# Mutating a minibinder against a Chitinophaga UspA family protein

The target was a nucleotide-binding universal stress UspA family protein from Chitinophaga.

Target sequence: MKNILIPTDFSIRSLSYVHSIVAQHPYEPVNIIFMHALEMPDSLFDLITYTRNSRHTELITADFRDGCEIIRNKYSSAINQLKVEFFHGNTRAAFRNFLQAQNIDLIIQPADHGYNPPSKRSYDPEKLISKCKYPVMKIQLLRSKPMAAKSTISALLLATE

Starting binder sequence: HLTVPEFRANRAEFDEIMPQLARVLDKIDRLAAQGHDASSPEMKAAIRELLDLYAQYKDVVARMNQ

Backbone model:
Amino acid sequence: MKNILIPTDFSIRSLSYVHSIVAQHPYEPVNIIFMHALEMPDSLFDLITYTRNSRHTELITADFRDGCEIIRNKYSSAINQLKVEFFHGNTRAAFRNFLQAQNIDLIIQPADHGYNPPSKRSYDPEKLISKCKYPVMKIQLLRSKPMAAKSTISALLLATE
Amino acid sequence: HLTVPEFRANRAEFDEIMPQLARVLDKIDRLAAQGHDASSPEMKAAIRELLDLYAQYKDVVARMNQ
Repeated sequence: MKNILIPTDFSIRSLSYVHSIVAQHPYEPVNIIFMHALEMPDSLFDLITYTRNSRHTELITADFRDGCEIIRNKYSSAINQLKVEFFHGNTRAAFRNFLQAQNIDLIIQPADHGYNPPSKRSYDPEKLISKCKYPVMKIQLLRSKPMAAKSTISALLLATE
Repeated sequence: HLTVPEFRANRAEFDEIMPQLARVLDKIDRLAAQGHDASSPEMKAAIRELLDLYAQYKDVVARMNQ
């Protein structure tokens, strides 16, 4: 059973990669790990500010959470586990340790996804993914970008075979 | 260079530090609202607790980046 990592900014659009992943794994269930990358504060003042301004669980929007439930229900036989994991750090060594601890088999690299950071410490892990020695699958979504921001359920239901 | 058990232990420690930090910052805010300043024994103790947590945070971060 493969553990597949998907980088996410917690947008509904980031959920759309699941359709292609499921289509490409027809013979056994997969585990989906959505990863959100966070820089670690490097001073006491930055740590205080970070602690006051954000919590990891509040970064997960209600729309993203609802979208995850729709995906779980739609793919109940194809997805064994779907979870969110935060990666704390920004070094290649820290990323390798994280990937190893999560038993990652495959990493998704969005080819057409504009990353929109939901917090000051959020960052696009694209460079870490491109430089890691794990298998990477590039996925490009076919839809026009402007509509996906407004259409939560419709975006998730637009998956085709 | 960490083993999987070492990484998981460090991550668990990190996850314990962050809620404690939030609680200490809340305590400092409450003491300030009650009129305590930096000369108050209660405020000094809370600030020491903050500095101890920050030292633990730095140590965990350093280990997680190996």

Nothing was measured at the bench; all structures and effects on binding were computed predictions.

## Trial 1: p.Arg8Trp + p.Met64Ser

The binder was altered by p.Arg8Trp + p.Met64Ser, and its predicted grip loosened greatly. In its first helix, Arg8 had hydrogen-bonded to the backbone of target Ala101, whereas tryptophan lay against target Met40, Tyr50 and His88 in a shifted pose. In its second helix, Ser64 lost methionine's faint contacts. Neither mutation could be blamed alone, and the starting design remained the parent sequence.

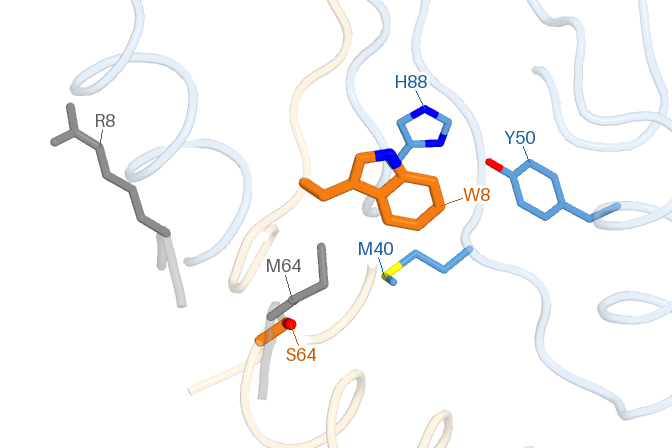
The p.Arg8Trp + p.Met64Ser sites, with the old binder overlaid on the new pose, old side chains gray, new ones orange, and target Met40, Tyr50 and His88 blue. Throughout, dashed lines are the polar contacts of just the one model drawn; the text follows the consensus of the predictions, so the two can differ.

## Trial 2: p.Arg11Asp + p.Asn65Val

With p.Arg11Asp + p.Asn65Val, predicted affinity fell sharply. Binder Arg11 had donated a hydrogen bond to the backbone of target Phe86, something a short, negatively charged aspartate could not do. Binder Val65 only grazed target Thr91, much as asparagine had, and the pose moved. Both mutations were discarded.

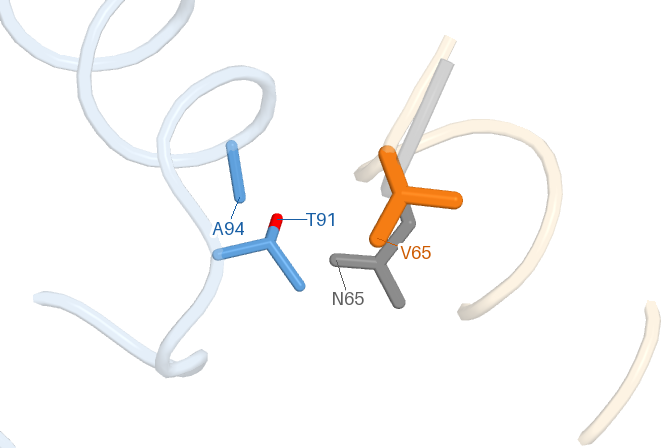
The p.Asn65Val site with target Thr91 and Ala94.

## Trial 3: p.Asp29Gln

Carrying p.Asp29Gln, the binder formed a modelled interaction far weaker than that of the parent sequence. Late in the first helix, a salt bridge to target Arg52 became a neutral hydrogen bond, suggesting that the charge mattered. Aspartate stayed.

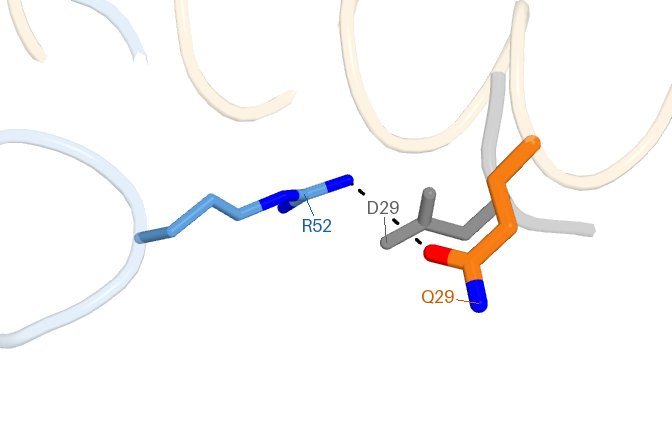
The p.Asp29Gln site with target Arg52.

## Trial 4: p.Tyr57Ile

The second-helix mutation p.Tyr57Ile was expected to lower affinity greatly. Tyrosine had rested against target Pro41 and Leu47 and hydrogen-bonded to that proline's backbone. Isoleucine, lacking both ring and hydroxyl, merely brushed target Met40 and was rejected.

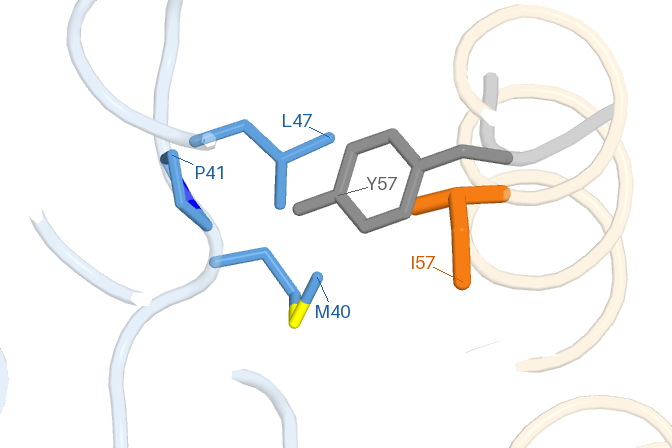
The p.Tyr57Ile site with target Met40, Pro41 and Leu47.

## Trial 5: p.Leu2Phe + p.Tyr54Phe

Altering the binder by p.Leu2Phe + p.Tyr54Phe kept its predicted grip about as it was. In the second helix, Phe54 still touched target Ser43, Leu44 and Leu47, so tyrosine's hydrogen bond to the target Leu44 backbone appeared dispensable. Near the binder's N-terminus, Phe2 met target Asn97 more lightly than leucine had. Neither mutation was adopted.

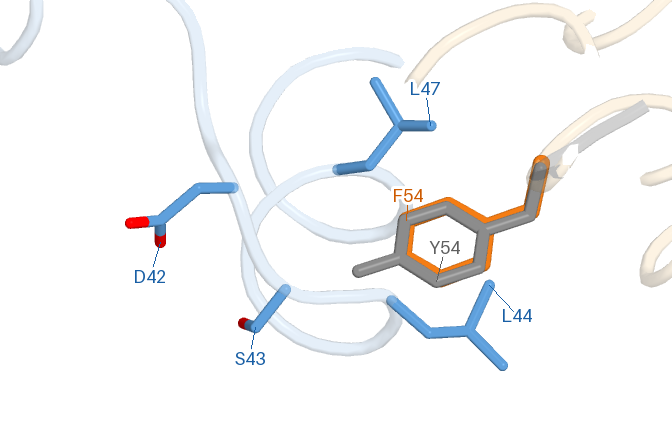
The p.Tyr54Phe site with target Ser43, Leu44 and Leu47.

## Trial 6: p.Val61Phe

With p.Val61Phe, computed affinity fell, so valine stayed. Both side chains reached from the second helix to target Met40. The contacts did not explain the loss, although a rigid ring may have fitted less comfortably.

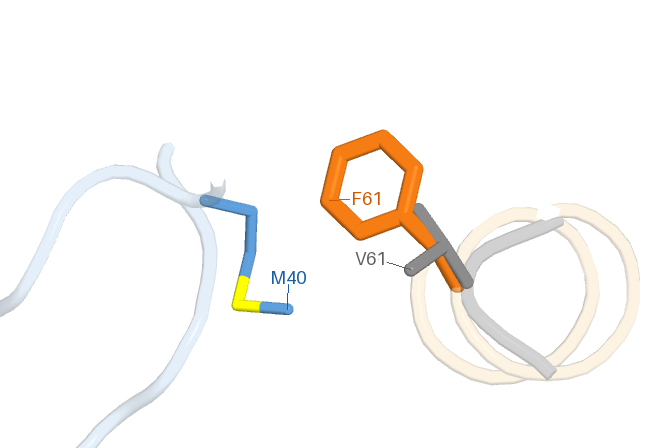
The p.Val61Phe site with target Met40.

## Trial 7: p.Val4Phe + p.Leu51Ser

Carrying p.Val4Phe + p.Leu51Ser, the binder was predicted to interact far more weakly than the parent sequence. Binder Phe4 kept valine's contact with target Ala101 but lost target Gln100, while binder Ser51 gave up a glancing contact with target Leu44. Binder Arg8 also lost its hydrogen bond. Either added bulk or lost hydrophobicity could have been responsible, and both mutations were dropped.

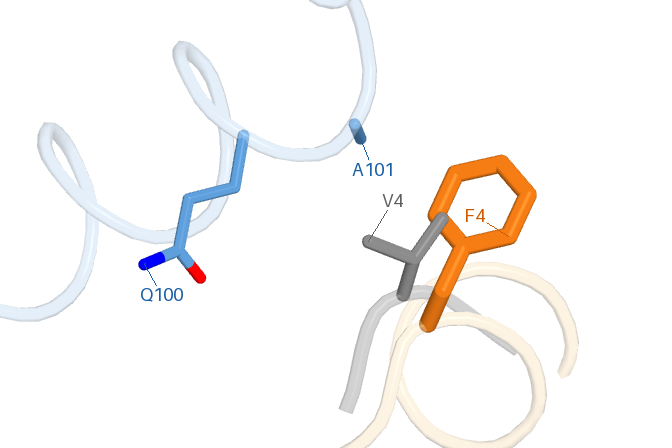
The p.Val4Phe site with target Gln100 and Ala101.

## Trial 8: p.Phe7Pro

In the binder, p.Phe7Pro was expected to reduce affinity severely. Phenylalanine had nestled against target Asn97, Phe98 and Ala101; proline made no lasting contact, and the pose shifted. Lacking a backbone amide hydrogen, proline probably disturbed the first helix. It was not kept.

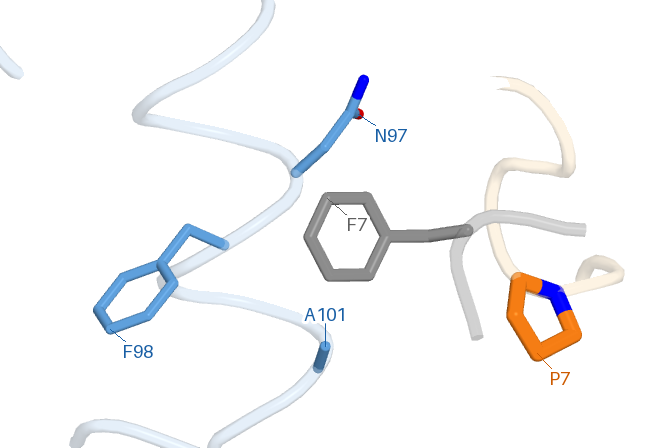
The p.Phe7Pro site with target Asn97, Phe98 and Ala101.

## Trial 9: p.Leu25Ala + p.Leu51Ile

The binder received p.Leu25Ala + p.Leu51Ile, and its modelled grip hardly changed. Binder Ala25 lost leucine's packing against target Ile48 and Thr51, but its backbone hydrogen-bonded to target Arg52. Binder Ile51 made no persistent contact. New hydrogen bonds elsewhere may have offset the lost packing. The parent sequence was retained.

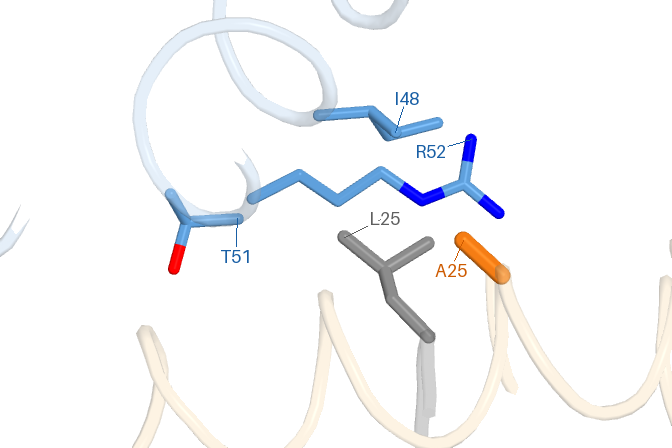
The p.Leu25Ala site with target Ile48, Thr51 and Arg52.

## Trial 10: p.Val4Thr + p.Tyr54Thr

With p.Val4Thr + p.Tyr54Thr, predicted affinity dropped steeply. Binder Thr4 touched target Ala101 but lost target Gln100. Binder Thr54 lost target Ser43 and the backbone hydrogen bond, while nearby binder Leu50 parted from target Leu44. Since that bond had seemed dispensable, the missing ring was a plausible cause, though it was not isolated. The pair was rejected.

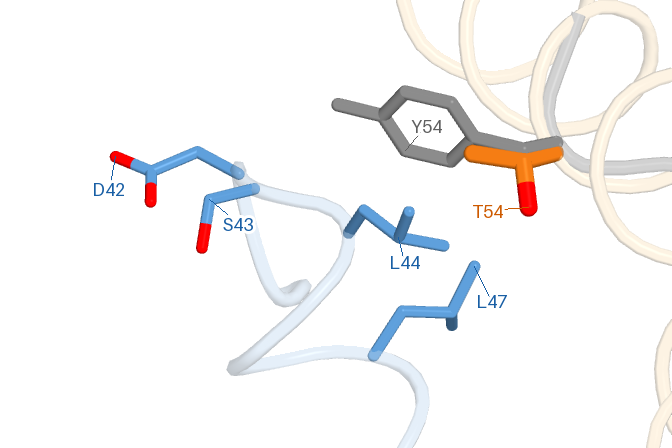
The p.Tyr54Thr site with target Ser43, Leu44 and Leu47.

## Trial 11: p.Tyr54Trp

Carrying p.Tyr54Trp, the binder roughly matched the parent sequence in computed binding strength. Tryptophan lost the hydrogen bond but still covered target Ser43, Leu44 and Leu47, supporting the idea that aromatic packing mattered on this largely hydrophobic patch. Tyrosine stayed.

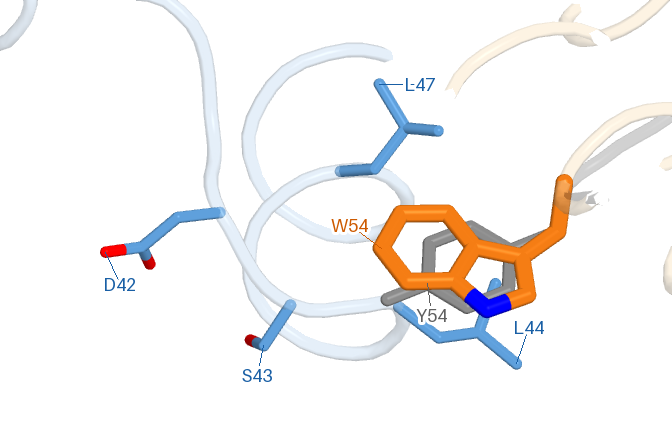
The p.Tyr54Trp site with target Ser43, Leu44 and Leu47.

## Trial 12: p.Asp29Trp

The mutation p.Asp29Trp was expected to weaken binding greatly and was discarded. Tryptophan lay against target Arg52 in place of the salt bridge. As with glutamine, a neutral contact apparently could not replace charge pairing.

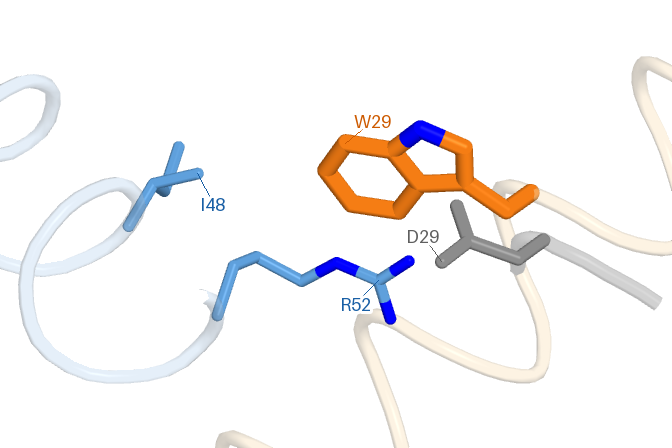
The p.Asp29Trp site with target Ile48 and Arg52.

## Trial 13: p.Phe7Ala

Changing the binder by p.Phe7Ala left its predicted grip about the same. Alanine kept only the contact with target Asn97, though a new salt bridge from binder Arg11 to target Glu85 may have compensated. This suggested that proline's cost had come from more than losing the ring. Alanine was not adopted.

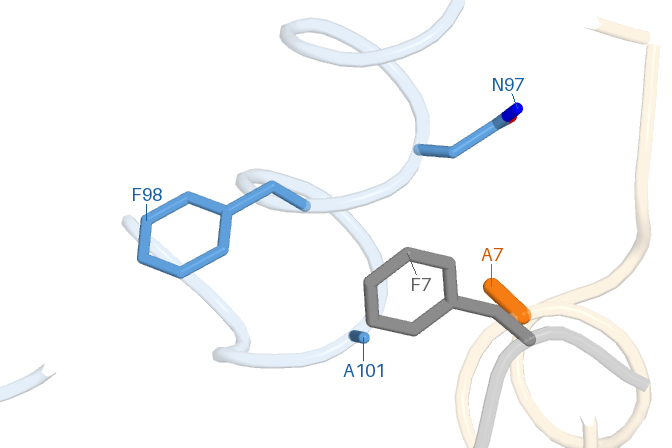
The p.Phe7Ala site with target Asn97, Phe98 and Ala101.

## Trial 14: p.Phe7Ile

With p.Phe7Ile, predicted affinity rose. Isoleucine kept target Asn97 and Ala101 as partners and exchanged target Phe98 for Gln100. A medium-sized branched side chain perhaps fitted this helical surface better than a ring or a lone methyl group. This design became the parent sequence.

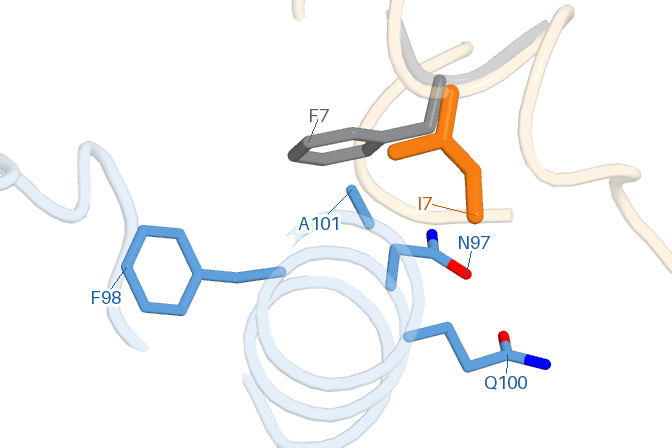
The p.Phe7Ile site with target Asn97, Phe98, Gln100 and Ala101.

## Trial 15: p.Met18Asn + p.Met64Trp

Carrying p.Met18Asn + p.Met64Trp, the binder formed a weaker modelled interaction than the new parent sequence. Midway along the first helix, Asn18 traded methionine's packing against target Leu47 and Tyr50 for a hydrogen bond to target Thr51. Binder Trp64 kept a backbone hydrogen bond to target Asn97 and added contact with target Ala94. The lost hydrophobic cover may have outweighed these gains. Neither mutation was kept.

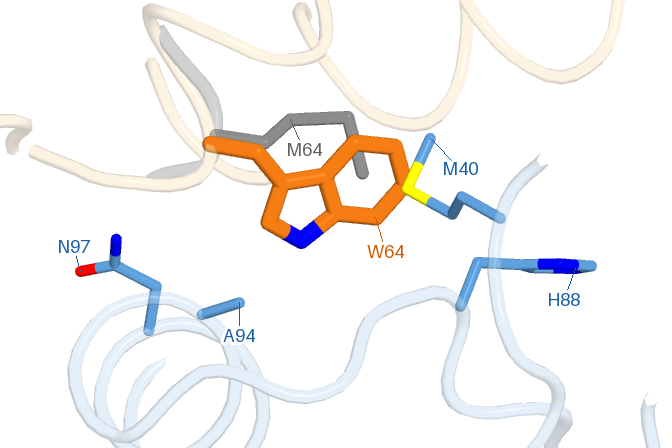
The p.Met64Trp site with target Met40, His88, Ala94 and Asn97.

## Trial 16: p.Leu2Gly

In the binder's N-terminal loop, p.Leu2Gly was expected to leave affinity essentially intact. Leucine had only skimmed target Asn97 and Gln100, and glycine still brushed the latter, so there was probably little to lose. Leucine stayed.

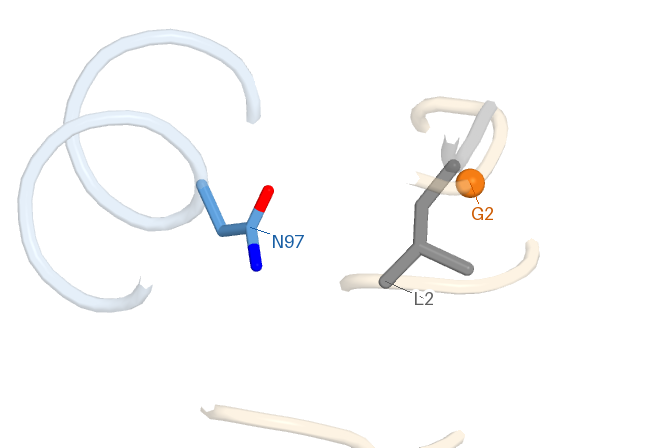
The p.Leu2Gly site with target Asn97.

## Trial 17: p.Val4Thr + p.Val61Met

The binder was altered by p.Val4Thr + p.Val61Met, and its predicted grip tightened. Binder Thr4, similar to valine in shape but bearing a hydroxyl, turned a packing contact with target Gln100 into a hydrogen bond. Binder Met61 stayed against target Met40, perhaps adapting more readily than phenylalanine had. Neither mutation was tested alone, and threonine had not made this bond in trial 10, so the credit could not be divided. Both were carried forward.

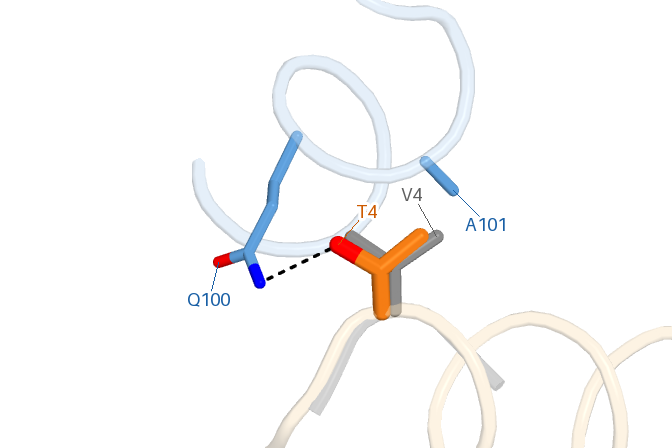
The p.Val4Thr site with target Gln100 and Ala101.

## The final design

The best design carried p.Val4Thr + p.Phe7Ile + p.Val61Met. It was predicted to bind far better than the starting binder, and its interface was modelled with confidence.

Final binder sequence: HLTTPEIRANRAEFDEIMPQLARVLDKIDRLAAQGHDASSPEMKAAIRELLDLYAQYKDVMARMNQ

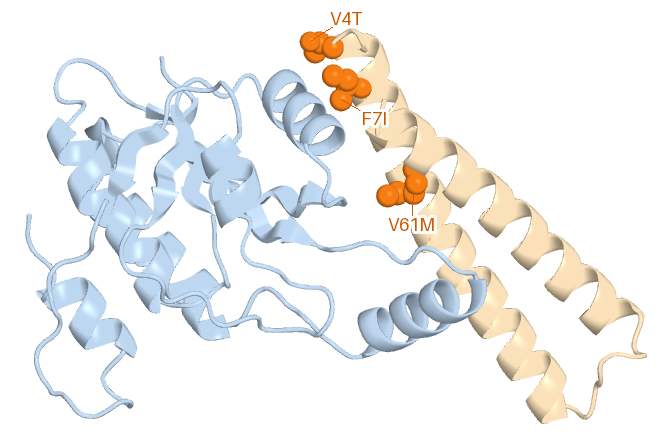
The final complex, with the target pale blue, the binder pale orange and the mutated side chains as orange spheres.

## What this target wants from a binder

The predictions favored hydrophobic cover over the target's surface from Met40 to Tyr50. On the binder, that meant an aromatic ring at position 54, tyrosine at 57 and probably methionine at 18. Binder Phe14, Leu21 and Leu50 also lay there but were never varied. Against the target helix bearing Asn97, Gln100 and Ala101, isoleucine was the preferred choice at binder position 7, while binder Thr4 and Met61 were favored as a pair.

Among polar contacts, the predictions favored a negative charge at binder position 29, facing target Arg52. Binder Arg8 and Arg11, which bonded to the target's backbone, also seemed worth keeping, although each was changed only alongside another mutation.

The binder changes to avoid, by these predictions, were neutralizing position 29, placing proline at 7, putting phenylalanine at 61, and replacing the ring at 57, or probably at 54, with a smaller side chain.